Student: The target is a CBM6 domain-containing protein from Streptosporangiales: MGAVPVVGEATAAPEGYVFAYQGSPTWVLVTMTAARRPDAYEVDLTTRDGRKVKLGNMTVQDGRGTWGATIPVAVHDILVLRFHTPGRDLLARFS

The starting design is an 83-residue minibinder: DLDALVKEFKRKMSKIEKKGVISKDEEKNIFKIMSKLFEEFAKEYKKIGGDEASFNKALKSVFDDYFDAFMFVMFLIHKRQNQ

Modelled complex:
Amino acid sequence: MGAVPVVGEATAAPEGYVFAYQGSPTWVLVTMTAARRPDAYEVDLTTRDGRKVKLGNMTVQDGRGTWGATIPVAVHDILVLRFHTPGRDLLARFS
Amino acid sequence: DLDALVKEFKRKMSKIEKKGVISKDEEKNIFKIMSKLFEEFAKEYKKIGGDEASFNKALKSVFDDYFDAFMFVMFLIHKRQNQ
């Protein structure tokens, strides 16, 4: 288990972290910490074989906080989580 | 025994936050406790019938209480893993 950084496509600094837990159910914990960021994101997951899975709408308070979702794939099948807003996307790439 | 795990997690994070650096052993201990917490939350999810809103409320009640310390410790872990 490790902390996967959440980054913008144009920024180098982490804006949060993702943790994935393999269990019954399998789930992810997302943290967001950057100031002056959106409170809401539409979240999806892309598997290593290219399937896209919608995880739902993440909400945080004033751009900061935690959110969790169950995922219907094994942790090792995760390629990337993408966090969508009208202005930009953030991503967390799994190794 | 979720309360005991949460107390231990908070204590260890606070100690690491005060130090400003995390060792490999401390990182392993943090992830071990997180794994146990995640297992308890998986049980809670099943117990509440898979209600995502209630599940997120429970997660936030645990992780948001010490959010700044948690994020600083996560930053230290990320920094160490990428050296």

Where do they meet?

Tutor: Binder helices 2, 3 and 4 cover a strand surface of the target, including Y17, F19, Y21, W27, L29 and T66, and nearby loops. All structures and binding outcomes here are computed, not measured. Substitutions are always in the binder, and the residues they touch belong to the target. Each step is compared with the template, the best design so far.

Student: What does F75H do? F75, on helix 4, only grazes Y17.

Tutor: It is expected to be a much stronger binder and becomes the template. Histidine also just grazes Y17, so contacts hardly explain the gain, though a polar ring may suit this edge position.

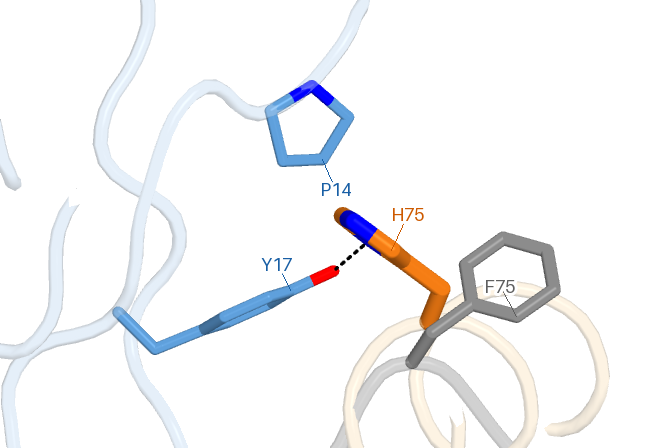
F75H near target P14 and Y17, with the old side chain gray, the new one orange and target residues blue. Throughout, dashed lines are the polar contacts of just the one model drawn; only those that persist from model to model count as bonds in the text.

Student: And M74F? M74 lies against Y17 and F19.

Tutor: The modelled interaction gets weaker, so M74 stays. Phenylalanine keeps both partners and adds A3, but its rigid ring may fit less comfortably than flexible methionine.

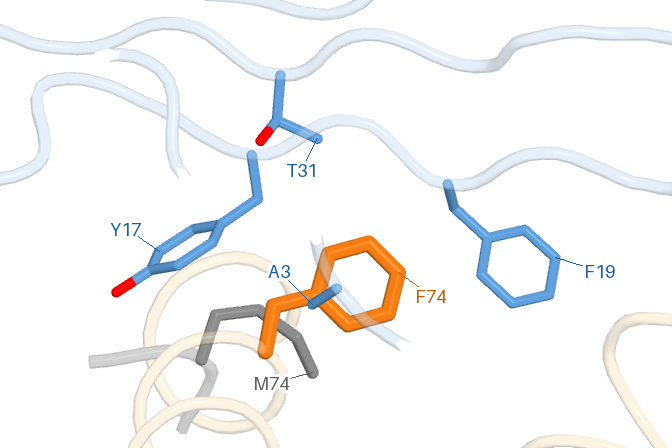
M74F with target A3, Y17 and F19.

Student: On helix 2, S35 skims M1 and Y21, while A42 skims Y21, S24, P25 and W27. What about S35Y with A42G?

Tutor: The calculation favors the pair, and both enter the template. Y35 rests against Y21, while G42 only brushes P25. Aromatic packing may help, but the two effects aren't separated.

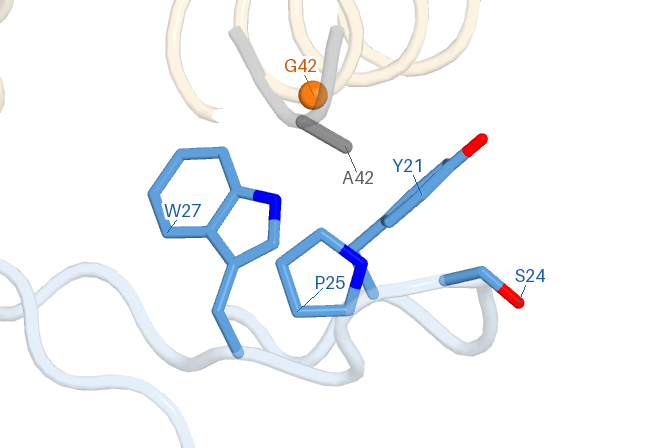
A42G with target Y21, P25 and W27.

Student: Next come F31Y, L59M and D64S. F31 covers M1, G2 and F19; on helix 3, L59 meets W27 and L29, and D64 hydrogen-bonds to T66.

Tutor: This underperforms in silico and is dropped. Y31 retains only G2, M59 trades L29 for G68, and S64 loses the hydrogen bond. Any of these could contribute.

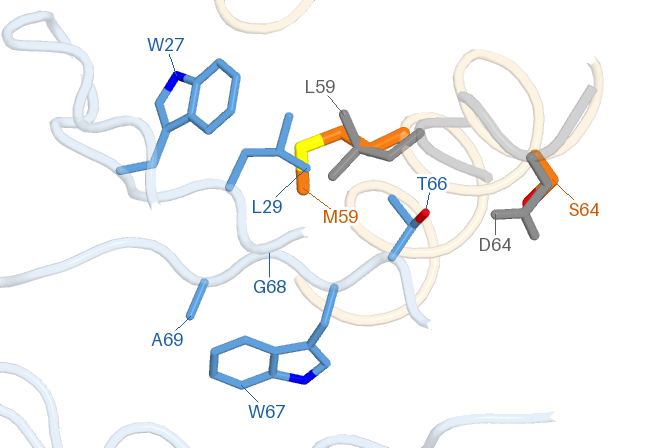
L59M and D64S with target W27, L29, T66 and G68.

Student: What about F31M at that same M1, G2 and F19 patch, plus F41Y, where F41 touches W27?

Tutor: It is inferior by the score, so the template stands. Both replacements keep their partners, leaving the cause unclear.

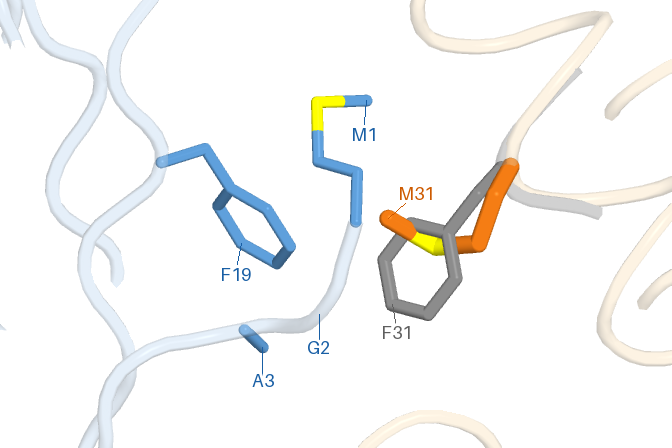
F31M with target M1, G2 and F19.

Student: How do E39D and F55I fare? E39 leans on Y21, and F55 on W27.

Tutor: The pair is disfavored by the calculation and set aside. D39 hydrogen-bonds to Y21 and I55 still meets W27, but binder F31 and F38 lose target M1, which may offset the new bond.

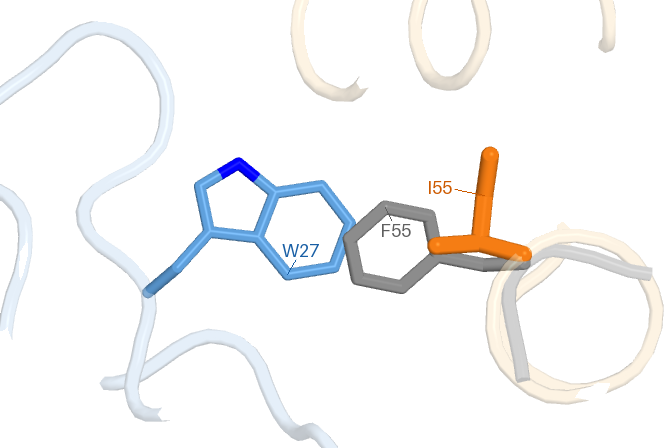
F55I with target W27.

Student: Consider K46T, F67L and H78I. K46 hydrogen-bonds to the S24 backbone, F67 spans T31, M32, T33 and R64, and H78 meets P5, P14 and Y17.

Tutor: The modelled interaction weakens, and none is kept. T46 loses the bond, L67 swaps M32 for G65, and I78 holds only Y17. Reduced reach may be responsible.

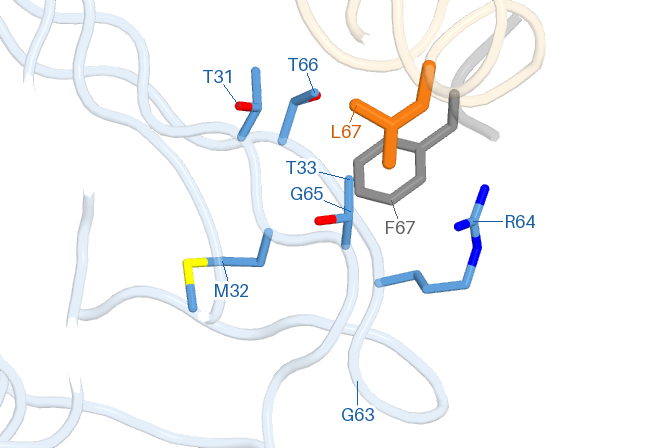
F67L with target T31, M32, T33 and R64.

Student: Now F31M, F38T and N56F. F31 covers its usual patch, F38 touches M1, F19, Y21, W27 and L29, and N56 hydrogen-bonds to the G68 backbone.

Tutor: This is expected to be a far weaker binder and is discarded. M31 keeps only F19, and T38 only Y21 and W27. F56 spreads over W27 and G68 to T70 but loses the bond. Underfilling the hydrophobic center is a plausible cause.

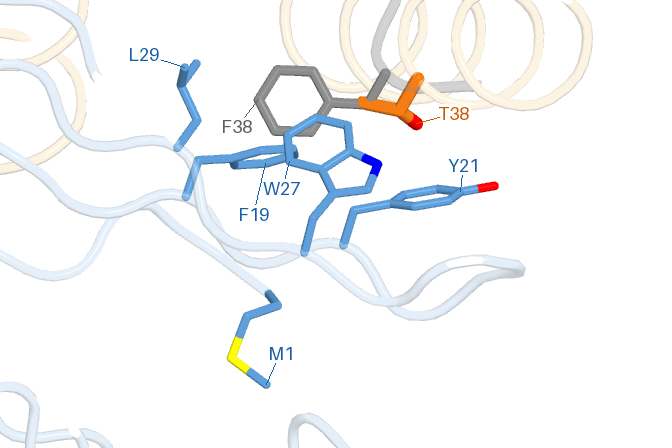
F38T with target F19, Y21, W27 and L29.

Student: And M34V alone? M34 sits against F19.

Tutor: It underperforms in silico, so M34 remains. Valine still touches F19, so contacts don't explain it; perhaps its beta-branched side chain suits the helix poorly.

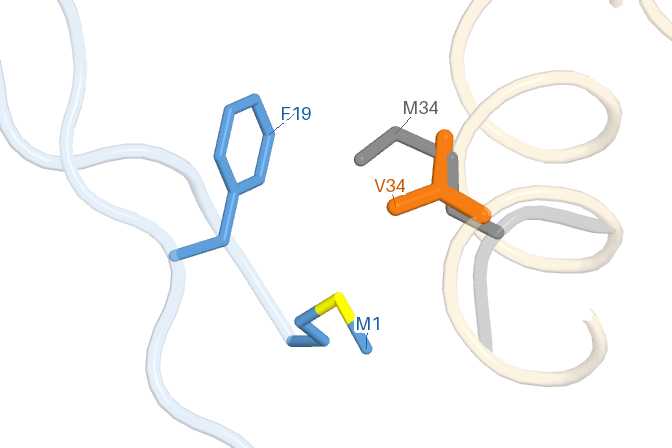
M34V with target M1 and F19.

Student: What of E52H with H75M? E52 skims G68 and T70, and in this template H75 hydrogen-bonds to Y17.

Tutor: The calculation strongly disfavors them, and neither is kept. H52 has no lasting contact, and M75 merely brushes Y17. That fits a preference for histidine at 75, although E52H may contribute.

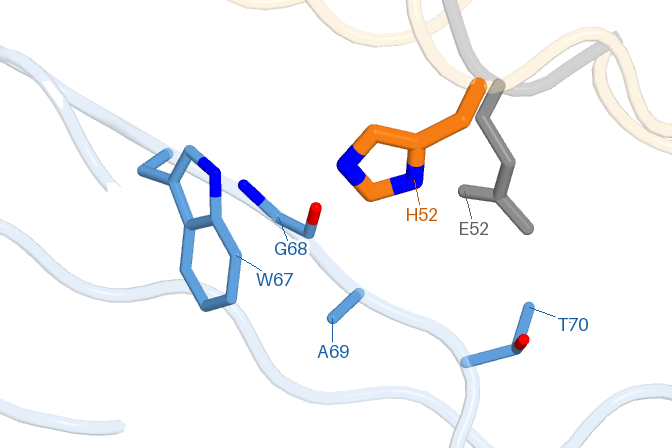
E52H with target G68 and T70.

Student: Suppose F31M, at the M1, G2 and F19 patch, comes with K60N. K60 lies along T66 and hydrogen-bonds to its backbone.

Tutor: That is far inferior by the score and is dropped. M31 holds only F19. N60 keeps the backbone bond but not the packing, and binder D64 loses its bond to T66. Loosening both regions may be costly.

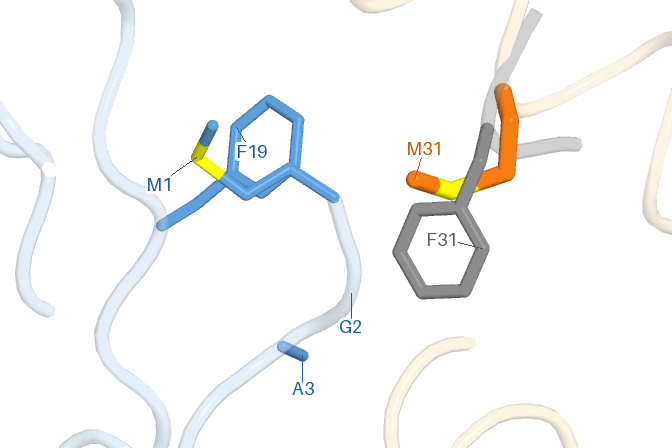
F31M with target M1, G2, A3 and F19.

Student: Then F38M, F41L and L59I? All three original residues touch W27; L59 also meets L29, and F38 reaches M1, F19, Y21 and L29.

Tutor: The modelled interaction gets stronger, and all three join the template. M38 keeps every partner, and its backbone gains a hydrogen bond to W27. L41 stays on W27, and I59 meets W27 and G68. Together, these aliphatic side chains may settle better around the tryptophan.

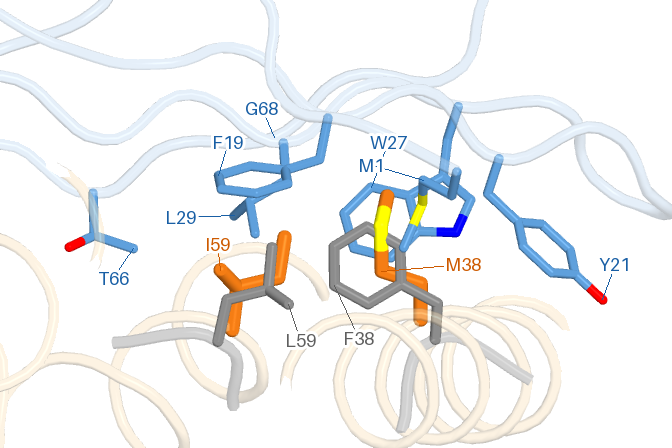
F38M and L59I with target F19, Y21, W27, L29 and G68.

Student: How about M34N, E52Q and F55M? M34 touches F19, E52 has no stable partner, and F55 touches W27.

Tutor: The score is essentially level, so the template stays. N34 and M55 keep those contacts. Q52 hydrogen-bonds to the G68 backbone, but binder K60 and D64 lose their bonds to T66, perhaps cancelling the gain.

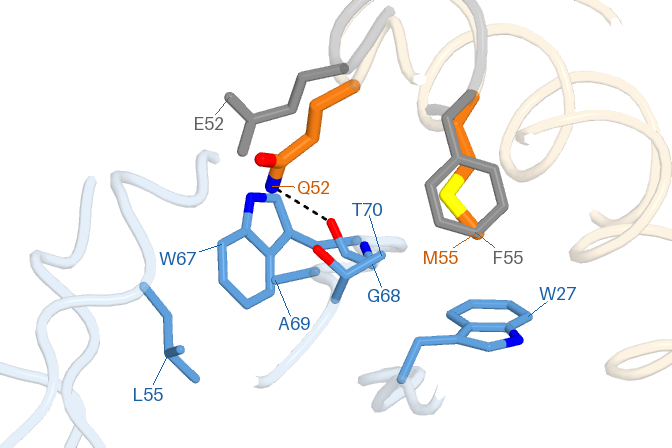
E52Q and F55M with target W27, G68 and A69.

Student: Y45 bridges P25 and T70, and D68 forms a salt bridge with R64. What happens with Y45T and D68E?

Tutor: A weaker binder is expected, so both are left out. E68 preserves the salt bridge, while T45 reaches only P25, suggesting that the tyrosine's span matters.

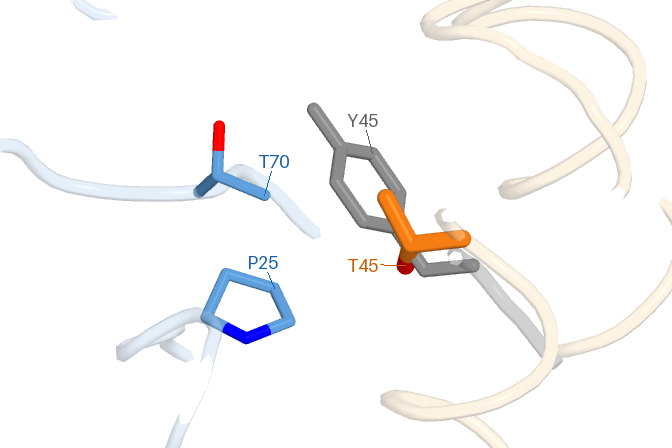
Y45T with target P25 and T70.

Student: And I16V, F31Y and K60A? I16, on helix 1, is off the interface, F31 now covers G2, A3 and F19, and K60 bonds to the T66 backbone.

Tutor: In silico it performs about the same and isn't adopted. V16 stays clear of the target, Y31 keeps the same partners, and A60 loses the bond. That bond appears dispensable in this combination.

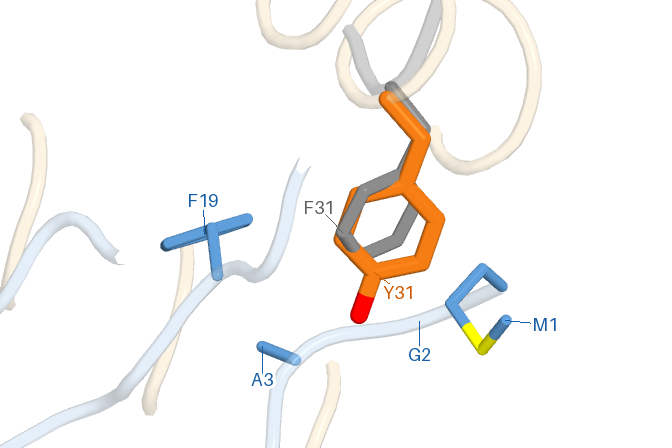
F31Y with target G2, A3 and F19.

Student: Next are M38V, F67Q and H75F. M38 fills the center around W27, F67 meets T33 and R64, and H75 bonds to Y17.

Tutor: The modelled interaction gets much weaker, and the template holds. V38 loses M1, L29 and the backbone bond, Q67 only skims R64 and G65, and F75 has no persistent contact. The damage may be spread across these sites.

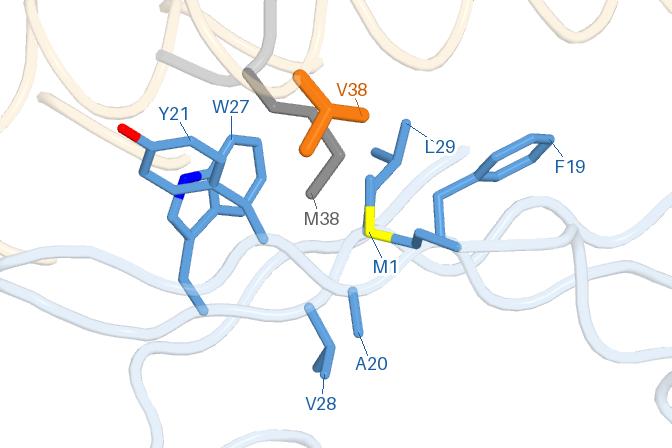
M38V with target M1, F19, W27 and L29.

Student: What about M34Q and F70L? Both original residues touch F19, and F70 also meets T31.

Tutor: The calculation has no real preference, so neither is adopted. Q34 keeps F19, while L70 only brushes its partners. A new bond from binder Y35 to the target's Q22 backbone might compensate.

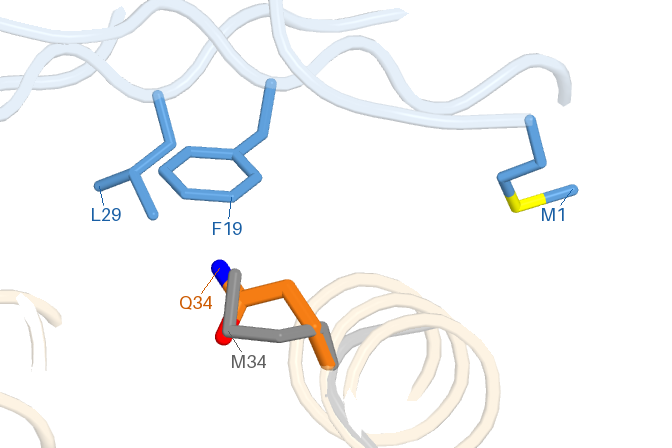
M34Q with target M1, F19 and L29.

Student: Take Y45N, N56A and D64H. Y45 spans P25 and T70, N56 bonds to the G68 backbone, and D64 bonds to T66.

Tutor: This underperforms badly in silico and is dropped. H64 keeps the bond and adds R64, but N45 loses contact and A56 loses its bond. Binder M38 also leaves F19 and Y21, so helix 2 may be less well seated.

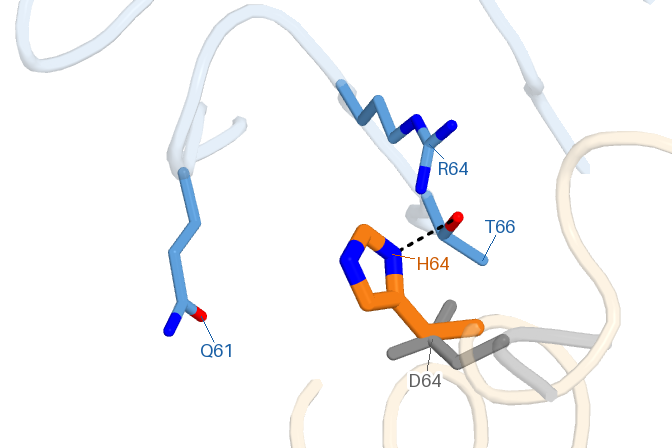
D64H with target R64 and T66.

Student: And K46Y with F55W? K46 touches P25, and F55 touches W27.

Tutor: Predicted binding is about unchanged, and the template stays. Y46 hydrogen-bonds to S24, and W55 extends to A69 and T70. Why these extra contacts bring no gain is unclear.

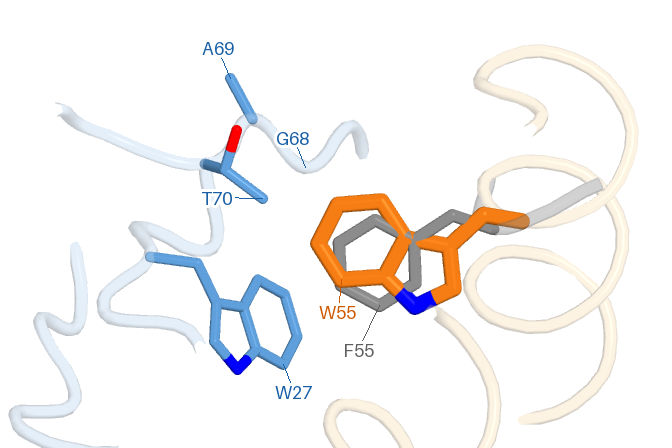
F55W with target W27, A69 and T70.

Student: Which design is best overall?

Tutor: The one carrying S35Y, F38M, F41L, A42G, L59I and F75H. It is expected to be a much stronger binder than the start, with a confidently predicted interface: DLDALVKEFKRKMSKIEKKGVISKDEEKNIFKIMYKLMEELGKEYKKIGGDEASFNKAIKSVFDDYFDAFMFVMHLIHKRQNQ

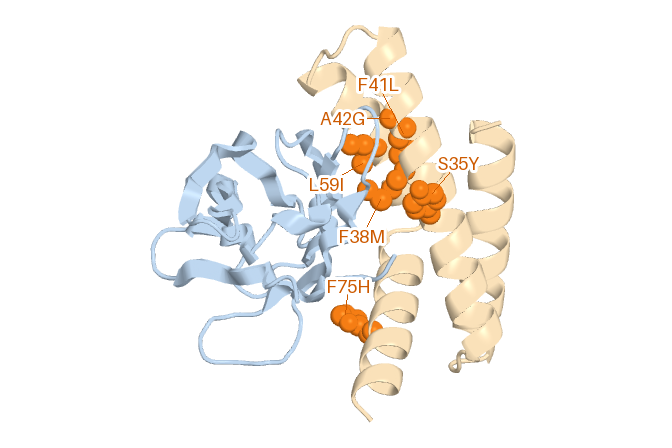
The whole final complex, with the target pale blue, the binder pale orange and side chains that differ from the start as orange spheres.

Student: So what does this target want?

Tutor: The predictions favor a hydrophobic center over target F19, Y21, W27 and L29, filled by binder M38 and flanked by L41, F55, I59 and F63. Around it they favor binder rings at 31, 35, 45 and 67. Beside target Y17, they prefer methionine to phenylalanine at 74 and histidine at 75, the only gain isolated to one substitution. At the polar rim, the best design keeps binder N56, K60 and D64 hydrogen-bonded to target G68 or T66, and binder D68 paired with target R64.

The calculation disfavors valine at 34 and, though only seen in combinations, methionine at 31 and smaller side chains at 45 or 67, or short branched ones at 38. Extra contacts alone don't ensure stronger predicted binding.